# A nanobody on the helices of HscB

The surface this nanobody covered on the co-chaperone HscB homolog from Motiliproteus was mostly helical. A long acidic stretch lay at one side, a patch with basic residues at the other, and a short loop near the target's N terminus ran along the edge.

Target sequence: MAIEQNYFILFELPQQYQVDTALLSERYRALQKTLHPDRYAHKSEREQLQAVQASAHLNEALATLKSPLRRAAYLLSLKGVDTDVSHQTVSDGAFLMQQMMLREQLDDARHADDPFEALEELLEQLQGSEAELQQSLESQLQSDDPAVLSDALDNLRKLQFFDKLRHEIERVEDELDDL

Starting nanobody: EVQLVESGGGLVQPGGSLRLSCAASGRTARLQIMAWFRQAPGQEREFVAGISKWSVEPLYADSVRGRFTNSRDNSKNTLYLQMNSLRAEDTAVYYCAARRWSSSSDDFDPEDMDYWGQGTLVTVSS

Predicted complex (target, then binder):
Amino acid sequence: MAIEQNYFILFELPQQYQVDTALLSERYRALQKTLHPDRYAHKSEREQLQAVQASAHLNEALATLKSPLRRAAYLLSLKGVDTDVSHQTVSDGAFLMQQMMLREQLDDARHADDPFEALEELLEQLQGSEAELQQSLESQLQSDDPAVLSDALDNLRKLQFFDKLRHEIERVEDELDDL
Amino acid sequence: EVQLVESGGGLVQPGGSLRLSCAASGRTARLQIMAWFRQAPGQEREFVAGISKWSVEPLYADSVRGRFTNSRDNSKNTLYLQMNSLRAEDTAVYYCAARRWSSSSDDFDPEDMDYWGQGTLVTVSS
């Protein structure tokens, strides 16, 4: 197995945003079966270590391609875009304002007359914003134009924020169910 | 909580068509994934078709690709499975399943589903 291959080549998948995750999982299981420790029990310690390293590489490749946002970041990195969060600065004031307003809405929902209804409305609002960004991102990731890819990175960062907010909303819902 | 109720199963001849419905109620905006699974007698439950909020298009098992169409009516919180060109091997209990918003994966592993419907029987027979 060639560890240097990009993840799409490794799983014999088209290099694109949309991925057949059922096919990905099938190919992952087939590759992992060839690396199972039982097949290496009588081999050298070096060969056993190489199999463990290859298995870990497959796990990282699977985790990356199964996640739409990590997959998108990976696609950008293959096209030469720096996706390291530490190299990013705040660049969109309107989006920063939206972030602040959404977090305030989440805080307010805890104290609403019907907190679950308020959280549901917030989730529906996020869904509209996310759908628009996802559609743009899929189109942008087909391009090799650096300006288009820069816009794709901006959209990816917005989707990452919405994803984090959804997990926070789910956590708040779980806390309210425990009361 | 979320409740899923399937309907539309029945007896149909080979080559025929059926449309299954899954009505979702409760706190449904929290759902990331909705999917159809099926289980034939003596077999494990298998993925048929699914849709995720992260995907523009539904995913299909190879055995049904081109014959089945998965779609969602957001205004009614209802997932549909249009089954065309039905074959004897499509005979099974069909289940609707859903998963809450999770750590960004959009796979359709039955062990990760949070909610299941009761199932609706589809029989394809002469």

All structures and binding outcomes here came from computation, and none was measured experimentally. Residues are numbered sequentially along each chain, without an antibody numbering scheme. Every change was made in the nanobody, and each variant was compared with its parent, the best design up to that point.

## The edge of CDR2

E57R was predicted to strengthen binding. The binder's Glu57 had no lasting partner, whereas arginine lay against target Gln18 and formed a salt bridge with target Glu138. Reversing the charge probably suited that acidic neighbor, although some hydrogen bonds elsewhere were lost. This variant became the parent.

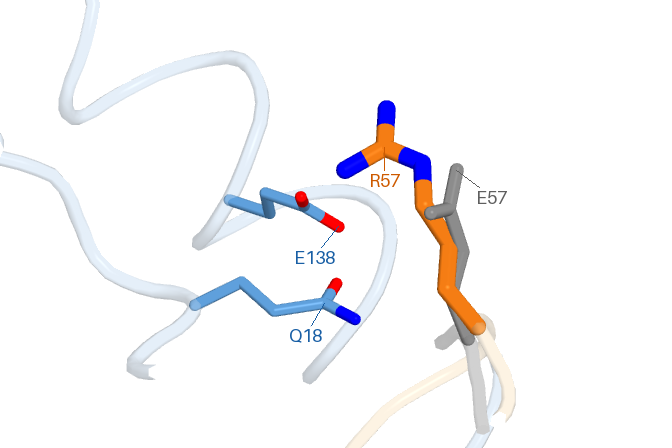
E57R beside target Gln18 and Glu138, with the old side chain gray, the new one orange and target residues blue. Here and below, any dashes link polar atoms that lie close in one sampled model; some don't hold up in repeat predictions, and the text doesn't count them.

## CDR1 and the serines of CDR3

A29S + R30K was predicted to bind much more weakly. Ser29 kept alanine's contacts with target Glu120 and Leu123 and added a hydrogen bond to Glu120, while Lys30 preserved the salt bridge to target Glu173. These contacts did not explain the loss.

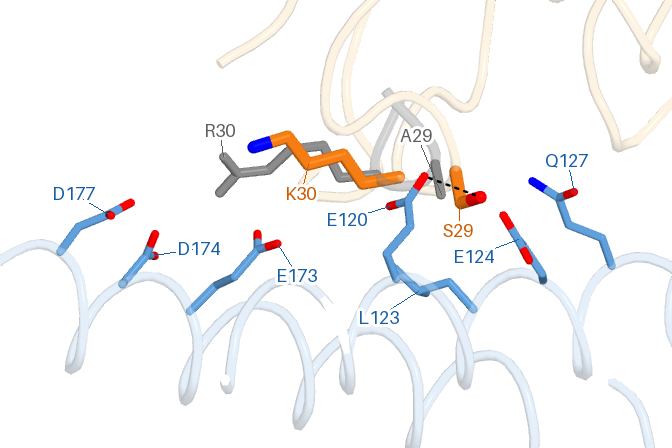
A29S + R30K near target Glu120, Leu123 and Glu173.

For S104T + S105A, the prediction was weaker binding. Old and new side chains alike only grazed the region around target Lys66. Farther away, the binder's Arg27 lost its salt bridge to target Asp177 and other contacts rearranged, leaving no clear local cause.

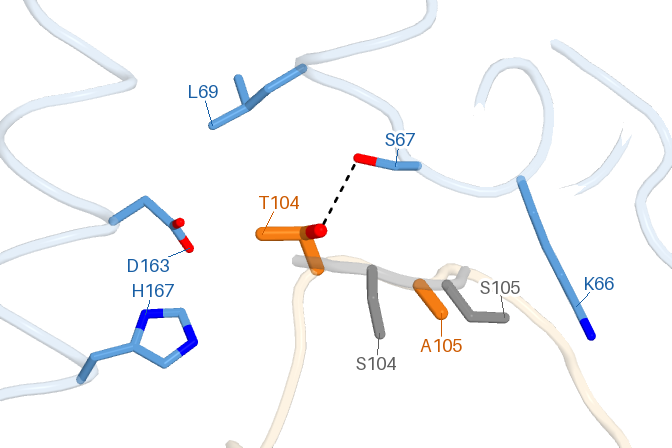
S104T + S105A near target Lys66 and Ser67.

T28I + S103K was predicted to bind more tightly. Ile28 kept the backbone hydrogen bond to target Glu120. Lys103 gave up serine's hydrogen bonds to target Ser67 and Asp163, but the binder's Trp54 now met Asp163 and its Ser104 bonded to target His167. The gain may have come from this resettling. Both changes were carried forward.

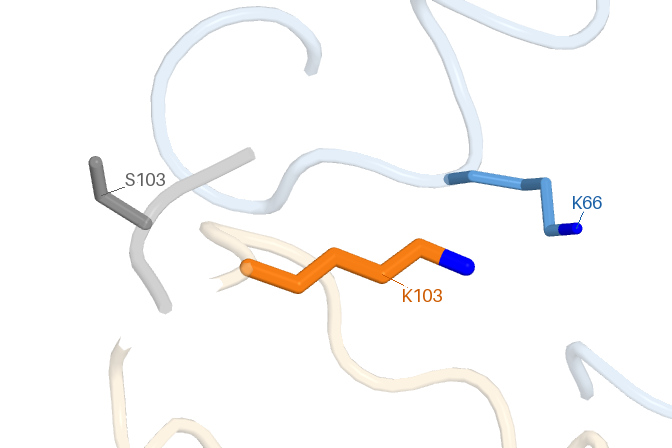
S103K near target Lys66, with the old binder laid onto the new pose.

I28T + A29G was predicted to weaken binding sharply. In the parent, both positions made backbone hydrogen bonds to target Glu120, and Ala29 also rested against target Leu123. The variant could not be placed reliably on the target.

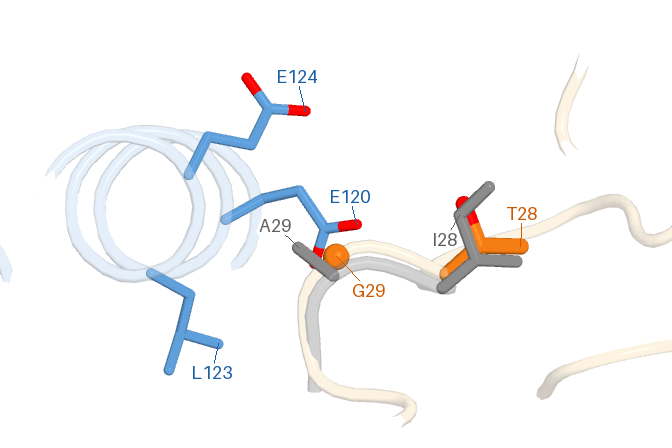
A29G + I28T, laid onto the parent's pose, near target Glu120, Leu123 and Glu124.

A29G + D106E also gave far weaker predicted binding, with an uncertain binding mode. Besides removing alanine's methyl group, it lengthened the binder's Asp106, which had formed a salt bridge with target Arg71 and backbone hydrogen bonds with target Thr21 and Lys66.

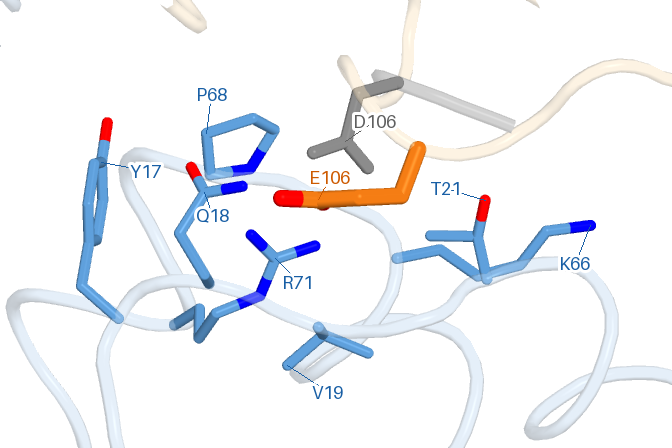
D106E, laid onto the parent's pose, near target Thr21, Lys66, Pro68 and Arg71.

A29G alone was predicted to bind far more weakly, again without a dependable placement. Glycine was thus enough to account for both preceding losses. In this parent, the methyl group probably helped seat CDR1 against target Glu120 and Leu123, or kept the loop from becoming too flexible.

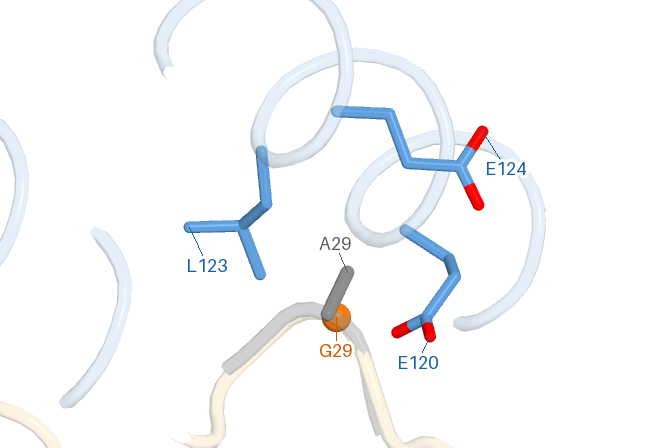
A29G, laid onto the parent's pose, near target Glu120, Leu123 and Glu124.

## The central helices and the basic patch

K53W + D106E left predicted binding about the same, so the parent stayed. Trp53 lay against target Glu130 and Gln134, giving up lysine's hydrogen bond to target Gln127 but removing a positive charge near target Arg166. Glu106 kept the salt bridge to target Arg71, suggesting that a longer acid could fit.

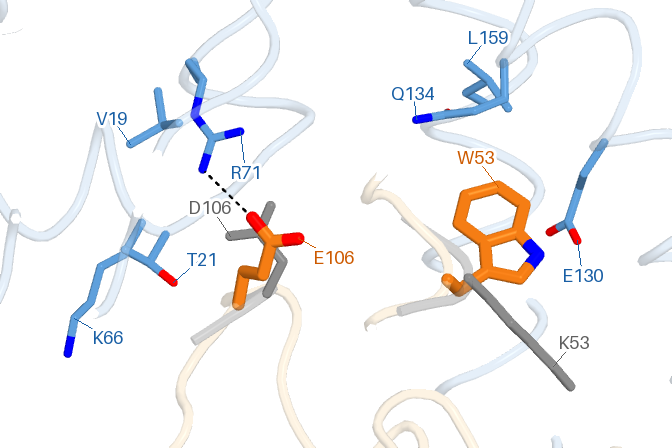
D106E + K53W with target Thr21, Lys66, Arg71, Glu130 and Gln134.

S55R + D106L was predicted to weaken binding greatly, and no trustworthy complex emerged. Ser55 had hydrogen-bonded to target Gln18, and leucine could not replace aspartate's charge pairing with target Arg71. Either change could have been responsible.

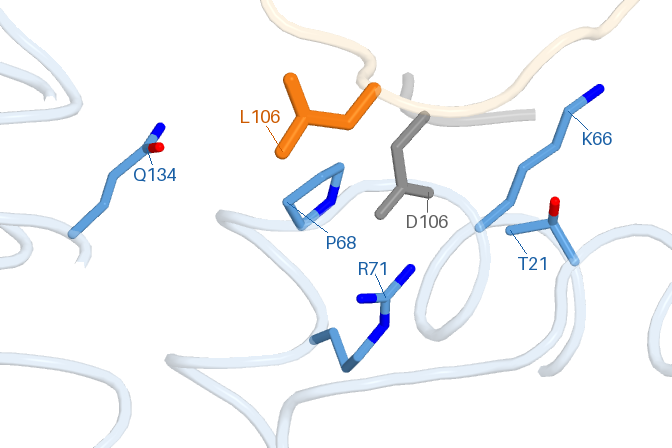
D106L with target Thr21, Lys66, Pro68 and Arg71.

Much weaker binding was also predicted for D106L + D107S, whose position on the target was unresolved. The two aspartates had paired with target Arg71 and Lys66, respectively. Neutralizing both probably left CDR3 with little hold on the basic patch.

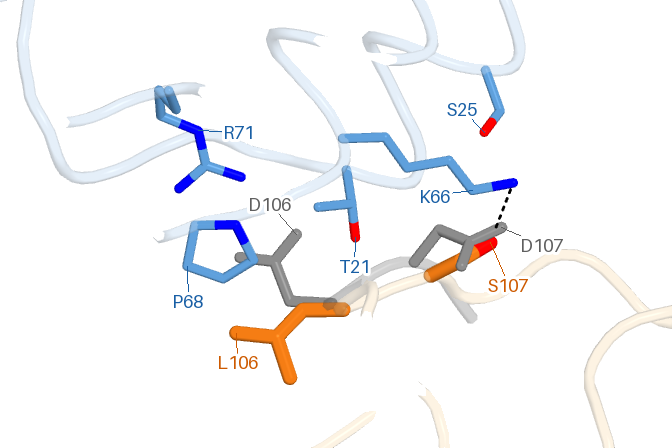
D106L + D107S with target Thr21, Lys66 and Arg71.

A29G + K53W was predicted to strengthen binding. Trp53 now hydrogen-bonded to target Glu130 and nestled among target Gln134, Leu159, Phe162, Asp163 and Arg166. This partly hydrophobic site plausibly suited a broad ring better than a lysine close to another positive charge. Gly29 lost the contact with target Leu123, but its backbone bonded to target Arg166 as well as Glu120.

Neither change had helped in its earlier settings, so they appeared to depend on each other, perhaps because glycine let the binder settle and the ring reach deeper. The pair was kept.

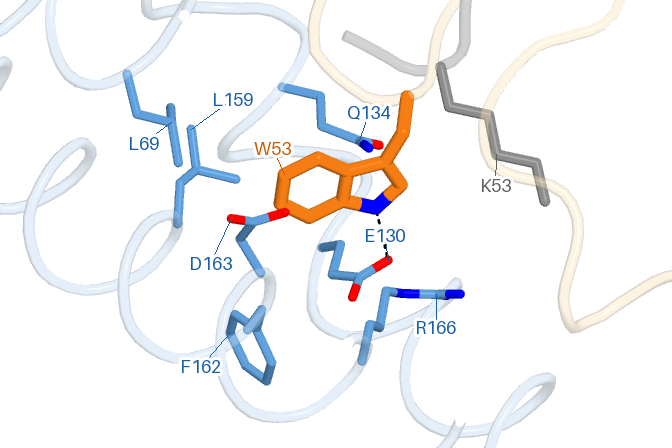
K53W among target Glu130, Gln134, Leu159, Phe162, Asp163 and Arg166.

## The charged flanks and the N-terminal loop

R27K + D107Y was predicted to bind much more weakly. Lys27 kept the salt bridge to target Asp177 but lost the one to Glu173. Tyr107 traded its charge pairing with target Lys66 for contacts that included target Leu24, Ser25 and Leu62. The binder shifted and CDR1 lost its backbone bonds to target Glu120 and Arg166, so the ring's new contacts may have come at the expense of the opposite flank.

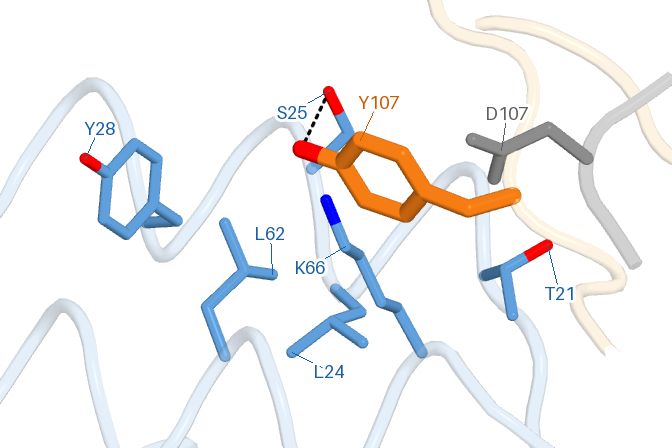
D107Y among target Leu24, Ser25, Leu62 and Lys66.

With R30A + R100K, predicted binding weakened steeply. Arg30 had formed salt bridges with target Glu170, Glu173 and Asp174, and alanine made only glancing contacts. Lys100 retained arginine's bridges to Glu170 and Asp174, which made position 30 the likelier cause.

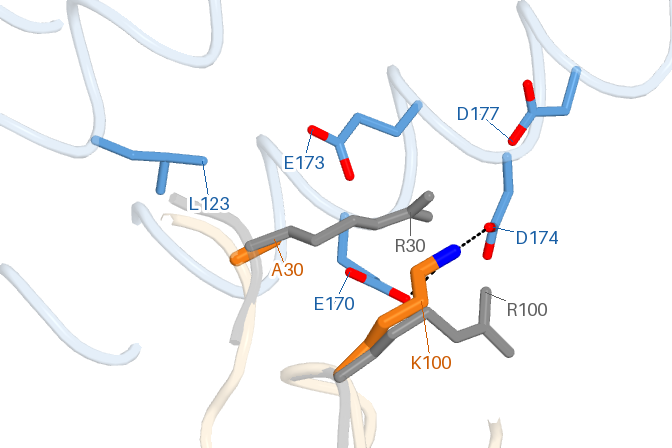
R30A + R100K facing target Glu170, Glu173, Asp174 and Asp177.

S55F + D106E made little difference to predicted binding and was not kept. Phe55 reached target Tyr17, Gln18 and Pro68, where serine had made little contact. Glu106 gained backbone bonds to target Thr21 and Lys66 but lost the salt bridge to Arg71. Gains and losses may have cancelled.

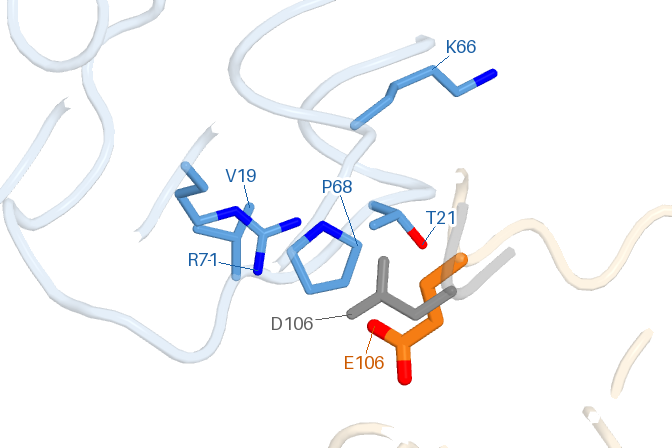
D106E with target Thr21, Lys66, Pro68 and Arg71.

R30G + L59Y was predicted to weaken binding severely. Tyr59 lay against target Gln18 as leucine had, while Gly30 gave up the salt bridges to the target's acidic helix. As with alanine, the missing arginine was the more plausible explanation.

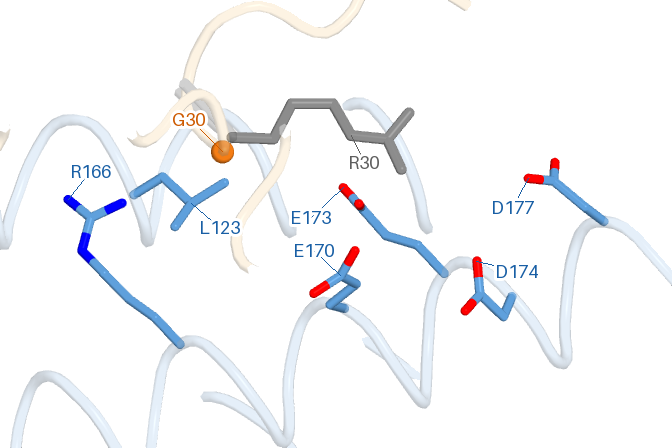
R30G facing target Arg166, Glu170, Glu173 and Asp174.

I28T + S55V was predicted to bind more tightly. Thr28 lost the backbone bond to target Glu120, but Val55 fitted against target Tyr17 and Gln18, and the binder's Arg57 and Pro58 gained contacts with Gln18. A compact nonpolar side chain may have helped CDR2 settle along this loop, though neither change was tested alone. This became the parent.

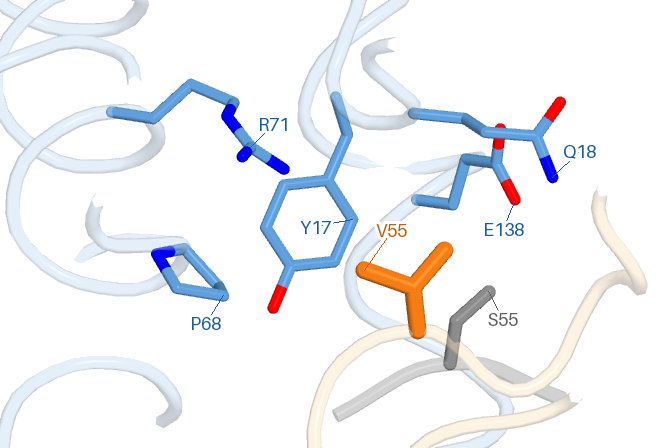
S55V beside target Tyr17, Gln18 and Pro68.

## CDR3 across the helices

S105E left predicted binding essentially unchanged and was not adopted. Glutamate added a salt bridge to target Lys66, which serine had simply rested against. That lysine already paired with the binder's Asp107, so another acid may have had little to offer.

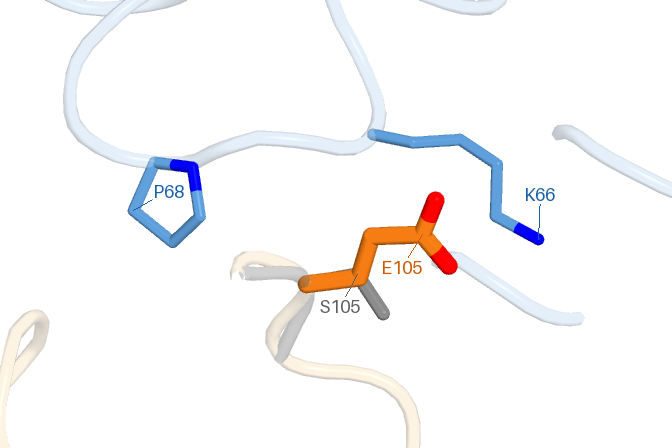
S105E beside target Lys66 and Pro68.

R100H + D106P was predicted to bind far more weakly, with no reliable arrangement of the complex. Histidine, usually uncharged, replaced the arginine paired with target Glu170 and Asp174. Proline removed the acid facing target Arg71 and would also constrain the backbone. Their effects could not be separated.

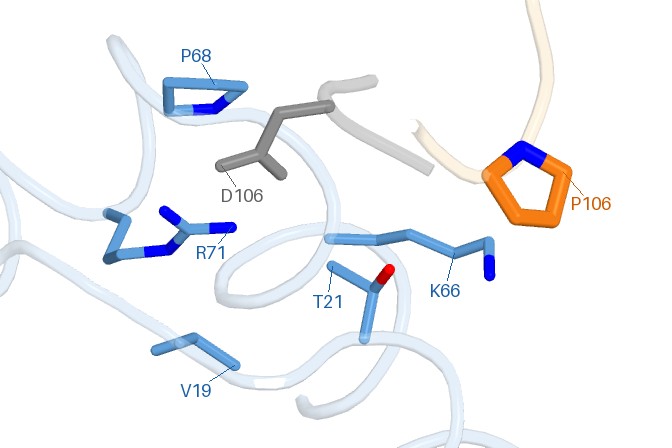
D106P, laid onto the parent's pose, near target Lys66, Pro68 and Arg71.

## The whole interface

The best design was the I28T + S55V variant, which differed from the start by A29G + K53W + S55V + E57R + S103K, with position 28 back at threonine. It was predicted to bind far more tightly than the starting nanobody, and its interface was modelled with confidence.

Final nanobody: EVQLVESGGGLVQPGGSLRLSCAASGRTGRLQIMAWFRQAPGQEREFVAGISWWVVRPLYADSVRGRFTNSRDNSKNTLYLQMNSLRAEDTAVYYCAARRWSKSSDDFDPEDMDYWGQGTLVTVSS

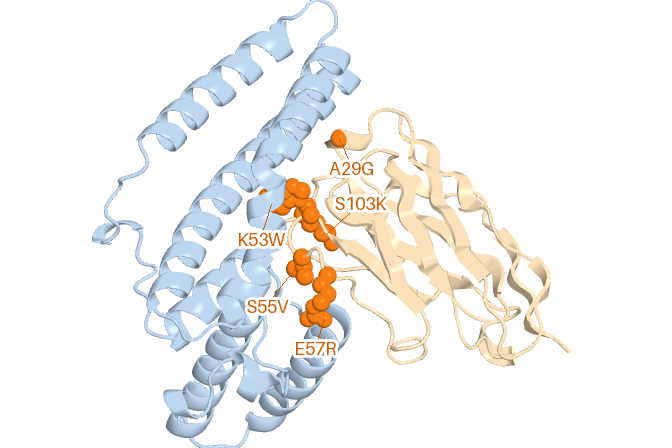
The final complex, with the target pale blue, the binder pale orange and side chains that differ from the start as orange spheres.

The predictions favored a binder with opposite charges on its two flanks. Arginines at binder positions 27, 30 and 100 met the target's acidic stretch from Glu170 to Asp177, with the strongest case for Arg30. Aspartates at 106 and 107 met target Arg71 and Lys66, and glutamate appeared tolerable at 106.

Between the flanks, they favored Trp53 against target Leu159 and Phe162, together with Gly29, while the binder's Trp54 and Trp101 covered neighboring helical surface. Along the target's Tyr17 and Gln18, the preferred design had a compact valine at 55 and an arginine at 57 that reached target Glu138.

The predictions argued against glycine at 29 without Trp53, and against variants that shortened Arg30 or removed the acid at 106 or 107, although those charge losses always came with a second change. An added hydrogen bond, salt bridge or aromatic contact was not enough by itself to make predicted binding tighter.